The target is a type II toxin-antitoxin system HicB family antitoxin from Zooshikellaceae, possibly a single domain of it.

Target sequence: MMIYKGYIASVRYDEEAEVLHGEITNTRDVITFEAENAKDLKTEMQRSIDAHIAFCKSIGREPSKPFSGEFLVRTTPEHHGVFMSAAKASGLSLNKWVDQVLMKEAAKDNPIIC

Starting nanobody, numbered sequentially along the chain: QVQLVESGGGLVQAGGSLRLSCAASGSTFSILVMGWYRQAPGKQREVVATSMMSGRTYYADSVKGRFTISRDNDKNTVDLQMNNLKPEDTADYYCRAFVPVSYGGLESYWGQGTQVTVSS

In silico complex, binder last:
């Protein structure tokens, strides 16, 4: 997994441009990079993230911090039991079921960048 | 150790134009961001325009449409073309560069500044 300063990248091949395209997936900020081969991906990722951090600072702003993927939800014991039962009926762990349900609901909105 | 040398400041009448230039030397790493800042008497230093290595730029609202930042990555220079100058543009103008350092850190360096005076 490609991680730098808490940022996580996902990589795909861009057929039209004939390059590997990287995108940071755990921030509201838009950070991308490109490499012609896999051995350059780490360097290009690190440079792009550092350039983004520098750019935010250059205009007097902080970059949006990367998300950890962990957060706390407080609910009632009764709702907790309902969620557990629903997850089990779907063949999923509670965590996976919650993530799936929240992603389905969130897919309607787009977050804002720095 | 990065050194920044500004040039191009001076006295100009309102409505006039001026071009500032900044040259960076001494960096062993690519300079990630270069930009221009200004400080008028009695005010805090503020960002005017910045340019990333990739060509992405930022302009303060007060200068949009009048100022153009341009950067030459090969020469490590950044220029600021200032058109339709107003008396409120009077300030000391400073170049700044952001550079990666060992072990993932970032540092920035300032030039000594160049004075721009816009007379009415």
């Amino acid at each position: 997994m490609m991680i730098y300063k808490g940022y996580i990248a996902s990589v795909r091949y861009d057929e039209e441009a004939e390059v590997l395209h990287g995108e940071i997936t755990n921030t509201r900020d838009v950070i991308t990079f490109e490499a012609e081969n896999a051995k350059d991906l780490k360097t290009e990722m690190q440079r792009s993230i550092d350039a983004h951090i520098a750019f935010c600072k250059s205009i007097g702003r902080e970059p949006s911090k990367p998300f950890s993927g962990e957060f706390l939800v407080r609910t009632t014991p009764e709702h907790h039991g309902v969620f557990m039962s629903a997850a089990k009926a779907s063949g999923l762990s509670l965590n996976k079921w919650v993530d799936q349900v929240l992603m389905k609901e969130a897919a309607k909105d787009n977050p804002i960048i720095c | 150790q990065v050194q920044l040398v500004e040039s191009g400041g001076g006295l100009v009448q309102a409505g006039g134009s001026l071009r500032l230039s900044c040259a960076a030397s001494g960096s062993t790493f690519s300079i990630l961001v270069m930009g221009w800042y200004r400080q008028a008497p009695g005010k805090q230093r503020e960002v005017v325009a910045t340019s990333m290595m990739s060509g992405r730029t930022y302009y303060a609202d007060s200068v949009k449409g009048r100022f153009t930042i341009s950067r030459d990555n090969d020469k490590n220079t950044v220029d600021l073309q200032m058109n339709n100058l107003k008396p409120e543009d009077t300030a000391d103008y400073y170049c700044r560069a952001f550079v990666p350092v060992s072990y993932g850190g970032l540092e920035s360096y300032w030039g000594q500044g160049t004075q721009v005076t816009v007379s009415s």

All structures are predicted, and the binding outcomes are computed from their interfaces rather than measured.

The first mutant changes the binder's leucine 32 to glutamine and glycine 104 to serine. Leu32, in CDR1, lies against target Asp50, Ala51 and Ala54, while the Gly104 backbone, in CDR3, hydrogen-bonds to target Lys5. Together these substitutions sharply lower predicted affinity, and no reliable complex emerges. Glutamine may be too polar for the alanine patch, or serine may restrict the loop. The starting design remains the template.

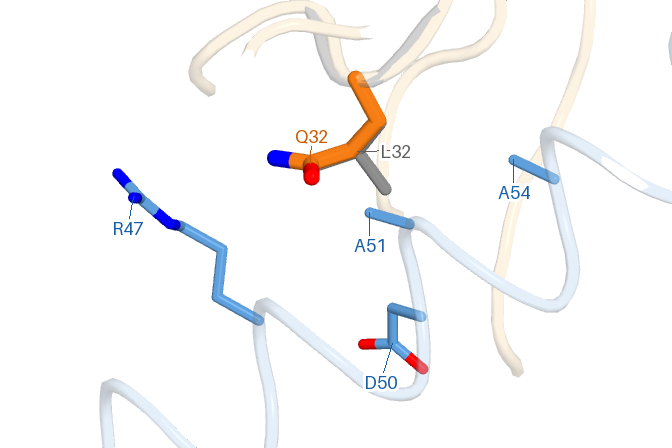
Leucine 32 to glutamine, overlaid on the template pose near Arg47, Asp50, Ala51 and Ala54, with the old side chain gray, the new one orange and target residues blue. Only one of the repeated predictions is pictured each time, with dashes for its possible hydrogen bonds; a bond that most other predictions lack is treated as absent in the text.

The second mutant changes phenylalanine 29 to serine and serine 30 to asparagine in CDR1, and valine 101 to threonine in CDR3. None of the original residues contacts the target consistently. The predicted effect on binding is favorable, and this mutant becomes the template. Asn30 grazes target Arg47, while binder Thr50 loses its hydrogen bond to target Ser58. These contacts do not readily explain the gain.

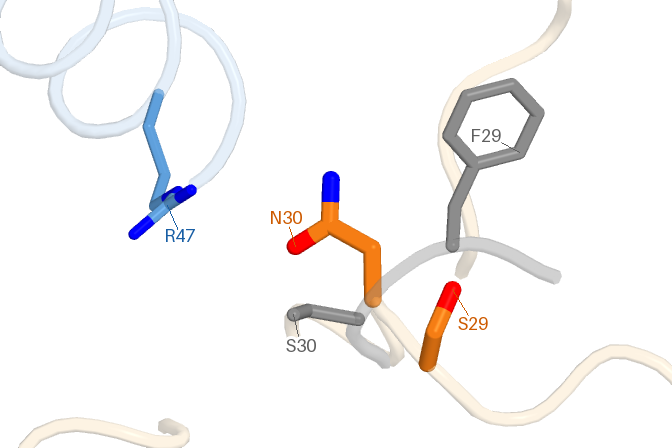
Serine 30 to asparagine and phenylalanine 29 to serine, with target Arg47.

The third mutant changes leucine 32 to arginine, threonine 50 to glycine and tyrosine 58 to alanine. Leu32 covers the alanine patch, and in CDR2, Thr50 rests on target Ser58 and Tyr58 on target Phe55 and Ile59. Modelled binding is greatly diminished, with no dependable pose. Placing charge on a nonpolar patch and removing two packing side chains could each contribute.

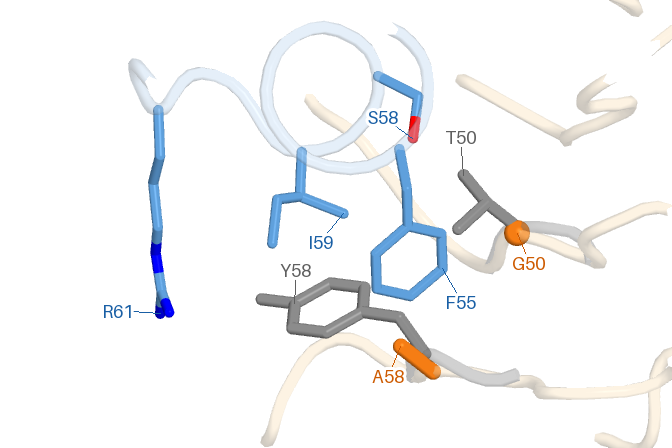
Tyrosine 58 to alanine and threonine 50 to glycine, overlaid on the template pose near target Phe55, Ser58, Ile59 and Arg61.

The fourth mutant changes valine 33 to proline and arginine 96 to lysine. Val33, in CDR1, sits against target Ala54 and Phe55, and Arg96, in CDR3, only brushes target Lys57. Following these substitutions, the binder is predicted to bind far more weakly and finds no convincing placement. Lysine conserves the charge, whereas proline removes a backbone hydrogen-bond donor and may distort a central contact.

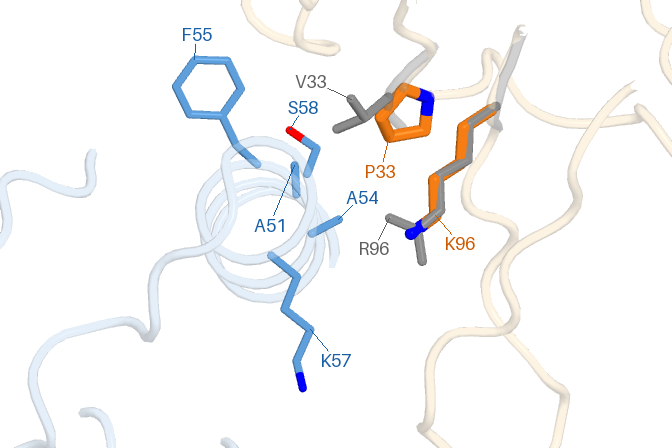
Valine 33 to proline and arginine 96 to lysine, overlaid on the template pose near target Ala51, Ala54, Phe55, Lys57 and Ser58.

The fifth mutant changes threonine 50 to histidine and arginine 56 to valine, CDR2 residues that touch target Ser58 and Phe55, respectively. This pair lowers predicted affinity steeply and leaves the pose uncertain. Histidine may crowd the target helix, and valine probably lacks arginine's reach toward the aromatic ring.

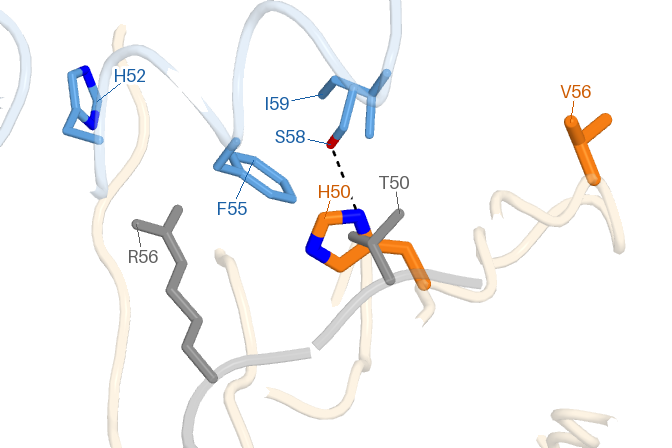
Threonine 50 to histidine and arginine 56 to valine, with target His52, Phe55, Ser58 and Ile59.

The sixth mutant changes serine 29 to isoleucine, glycine 104 to proline and glutamate 107 to glycine. Only Gly104 has a steady contact, its backbone bond to target Lys5. The computed effect on binding is strongly detrimental, and no credible complex forms. As with serine earlier, a side chain at 104 may disfavor a backbone shape that glycine adopts easily.

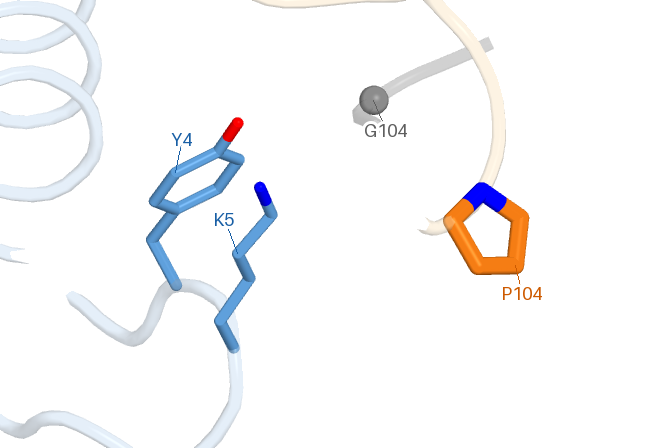
Glycine 104 to proline, overlaid on the template pose near target Tyr4 and Lys5.

The seventh mutant changes tyrosine 58 to phenylalanine and glycine 105 to asparagine. Tyr58 lies on target Phe55 and Ile59, while Gly105 has no lasting contact. Predicted binding is essentially preserved, and the template is unchanged. Binder Phe58 keeps both contacts and Asn105 adds none, suggesting that the ring matters more than its hydroxyl.

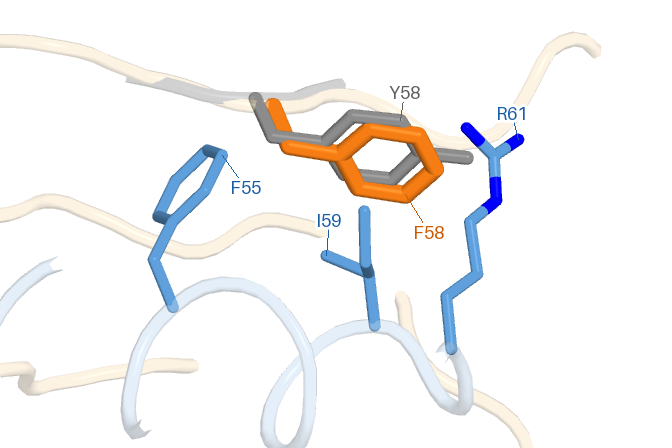
Tyrosine 58 to phenylalanine, with target Phe55, Ile59 and Arg61.

The eighth mutant changes methionine 53 to aspartate in CDR2 and leucine 106 to isoleucine in CDR3. Met53 has no regular partner, and Leu106 meets target Ile53 and Ala54. The resulting binder is predicted to bind more strongly and becomes the template. Binder Asp53 forms a salt bridge with target Arg47, and Ile106 adds a contact with target Asp50. Binder Asn30 now hydrogen-bonds to Arg47, Leu32 leans on it, and Thr50 regains its bond to target Ser58. Charge pairing plausibly helps, although neither substitution is tested alone.

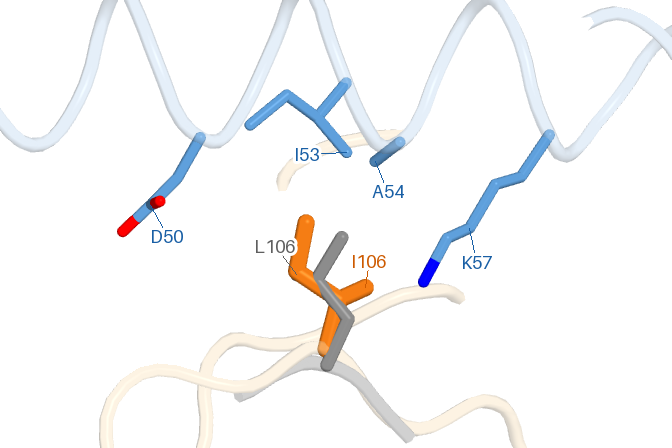
Leucine 106 to isoleucine, with target Asp50, Ile53, Ala54 and Lys57.

The ninth mutant changes serine 54 to aspartate in CDR2 and proline 100 to arginine in CDR3. Binder Ser54 makes no stable contact, and Pro100 skims target Asp50. These substitutions markedly reduce predicted affinity. The binder docks differently, with Arg100 grazing target Ile113 and Asp54 still unengaged. Proline may matter mainly for shaping CDR3.

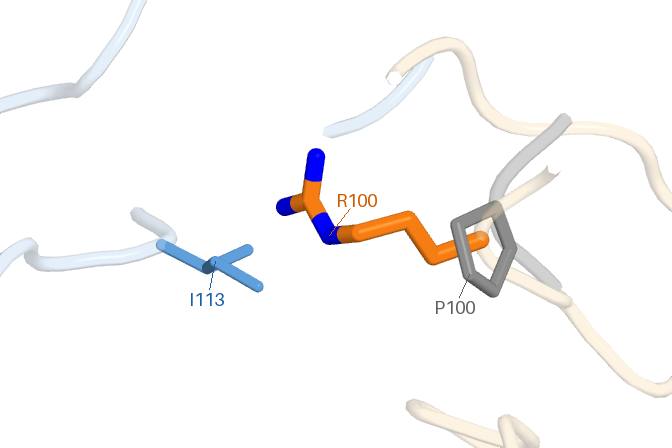
Proline 100 to arginine, with the template overlaid on the new pose near target Ile113.

The tenth mutant changes tyrosine 58 to threonine and proline 100 to arginine, replacing the ring on target Phe55 and Ile59 and the light contact with target Asp50. The modelled effect on binding is detrimental. In an altered pose, binder Thr58 just reaches target Ser58 and Arg100 has no steady partner. Lost aromatic packing and a looser CDR3 are both plausible causes.

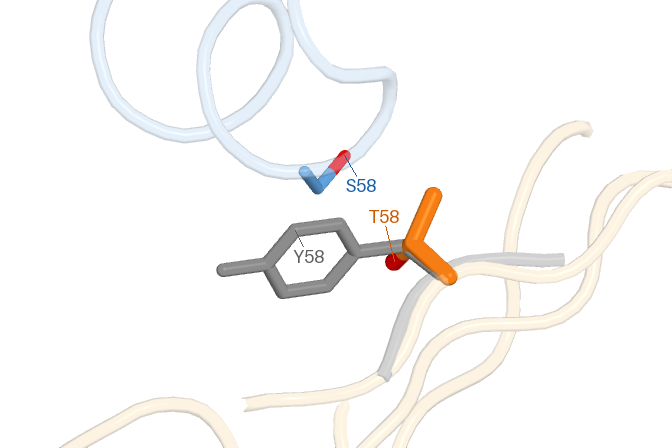
Tyrosine 58 to threonine, with the template overlaid on the new pose near target Ser58.

The eleventh mutant changes methionine 52 to lysine, arginine 56 to lysine and proline 100 to arginine. Met52, in CDR2, covers target Ala51 and Phe55, Arg56 also touches Phe55, and Pro100 brushes target Asp50. Predicted binding is much diminished. The pose shifts, bringing Lys52 against target Ile59 and leaving Lys56 and Arg100 without consistent contacts. Lysine likely suits the Phe55 surface poorly, though the recurring Arg100 confounds this reading.

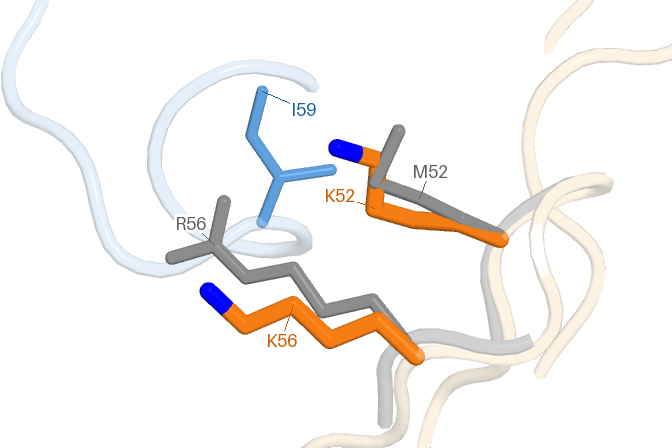
Methionine 52 and arginine 56 to lysine, with the template overlaid on the new pose near target Ile59.

The twelfth mutant changes aspartate 53 to glycine and phenylalanine 98 to arginine. Asp53 pairs with target Arg47, and Phe98, in CDR3, spans target Ala54, Lys57 and Ser58. Far weaker binding is expected after these substitutions, and no trustworthy pose results. Glycine cannot form the salt bridge, and arginine would trade aromatic packing for possible repulsion from Lys57.

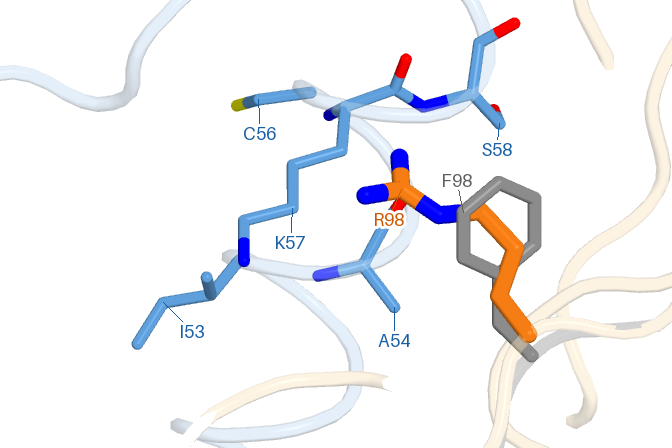
Phenylalanine 98 to arginine, overlaid on the template pose near target Ile53, Ala54, Cys56, Lys57 and Ser58.

The thirteenth mutant changes asparagine 30 to arginine and isoleucine 106 back to leucine. Asn30 hydrogen-bonds to target Arg47, and Ile106 touches target Asp50, Ile53 and Ala54. The pair leaves predicted affinity about unchanged, and the template stands. Arg30 lies against Arg47 despite their like charges, Leu106 loses the Asp50 contact, and binder Leu32 no longer touches target Arg47 or Ala54. Both substituted positions seem tolerant, which hints that the retained Asp53 drove the eighth mutant's gain.

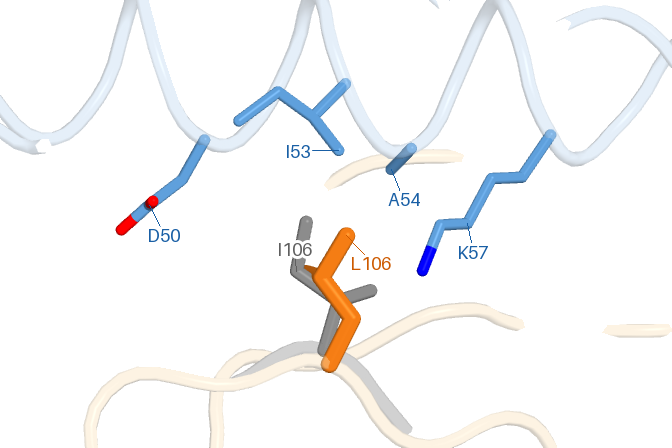
Isoleucine 106 to leucine, with target Asp50, Ile53, Ala54 and Lys57.

The fourteenth mutant changes serine 54 to aspartate, arginine 56 to lysine and proline 100 to arginine. Binder Ser54 lacks a steady partner, Arg56 rests on target Phe55, and Pro100 grazes target Asp50. The predicted effect is highly unfavorable, with no reliable docking. Lysine lacks the flat guanidinium group suited to aromatic rings, but Arg100 is again a suspect.

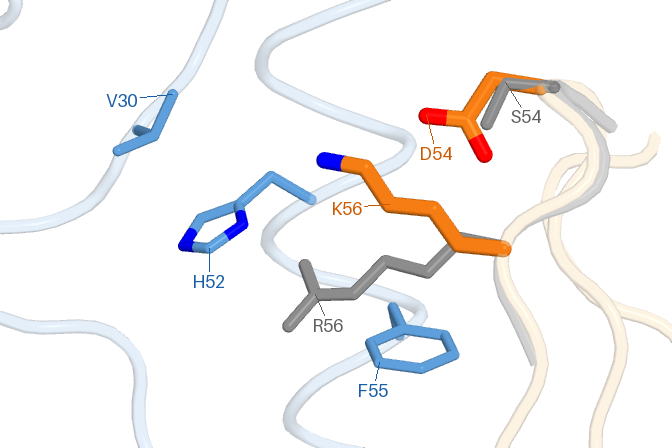
Arginine 56 to lysine and serine 54 to aspartate, overlaid on the template pose near target Val30, His52 and Phe55.

The fifteenth mutant changes serine 29 to glutamine, leucine 32 to lysine and valine 33 to methionine. Ser29 brushes target Arg47, Leu32 contacts target Arg47, Asp50, Ala51 and Ala54, and Val33 meets target Ala54 and Phe55. Computed binding is severely diminished, and the pose is unresolved. Lysine may fit the alanine patch poorly, and methionine may be too long for the space valine fills.

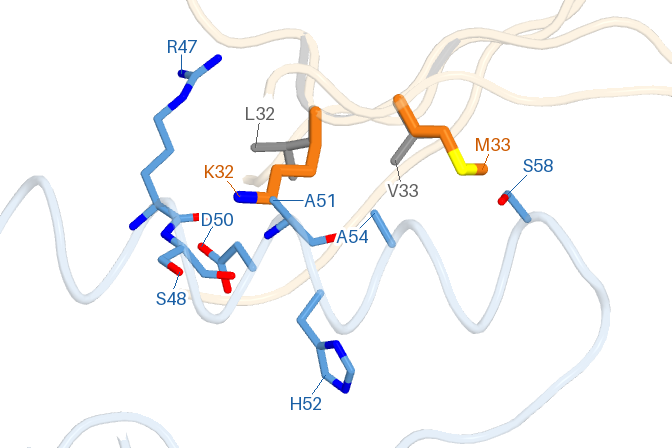
Valine 33 to methionine and leucine 32 to lysine, overlaid on the template pose near target Arg47, Asp50, Ala51 and Ala54.

The sixteenth mutant changes leucine 32 to arginine and aspartate 53 to phenylalanine. Leu32 covers the alanine patch and touches target Arg47, the salt-bridge partner of Asp53. This binder is predicted to bind much more weakly, without a well-defined pose. Removing the acid while adding positive charge near Arg47 probably compounds the loss of leucine packing.

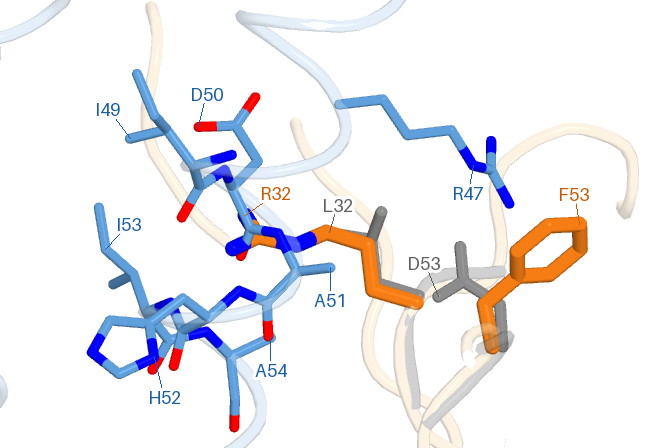
Leucine 32 to arginine and aspartate 53 to phenylalanine, overlaid on the template pose near target Arg47, Asp50, Ala51 and Ala54.

The best design is the eighth mutant, which carries Ser29, Asn30, Asp53, Thr101 and Ile106. Its predicted binding is far better than that of the starting nanobody, although the modelled interface is only moderately confident.

Final sequence: QVQLVESGGGLVQAGGSLRLSCAASGSTSNILVMGWYRQAPGKQREVVATSMDSGRTYYADSVKGRFTISRDNDKNTVDLQMNNLKPEDTADYYCRAFVPTSYGGIESYWGQGTQVTVSS

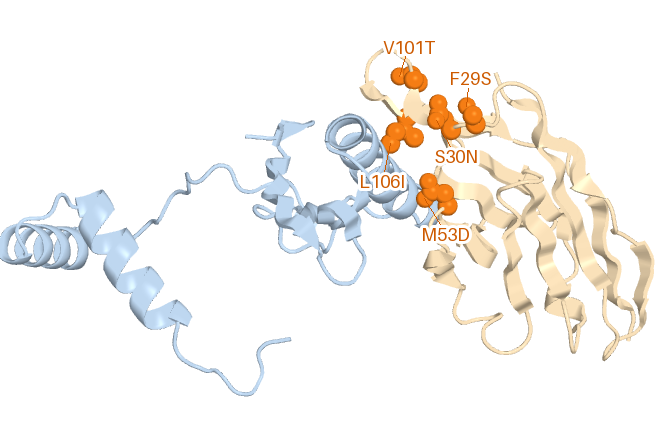
The final complex, with the target pale blue, the binder pale orange and side chains that differ from the start as orange spheres.

Overall, the predictions favor nonpolar packing along the target helix from Arg47 to Ile59, bordered by polar contacts. Compact aliphatic residues at binder positions 32 and 33 and methionine at 52 cover target Ala51, Ala54 and Phe55. Binder position 58 favors tyrosine or phenylalanine, 98 an aromatic ring, and 106 leucine or isoleucine, while binder Arg56 flanks Phe55. Target Arg47 is best met by aspartate at binder position 53, with further hydrogen bonds from Asn30 and the Ile31 backbone. Binder Thr50 and framework Tyr37 hydrogen-bond to target Ser58, and binder Gly104 to target Lys5.

The predictions disfavor polar or charged residues at binder position 32, positive charge at 52 or 98, small residues at 58, arginine in place of Pro100, and replacement of Val33, Thr50, Arg56 or Gly104. Because every mutant combines substitutions, each of these preferences remains an inference.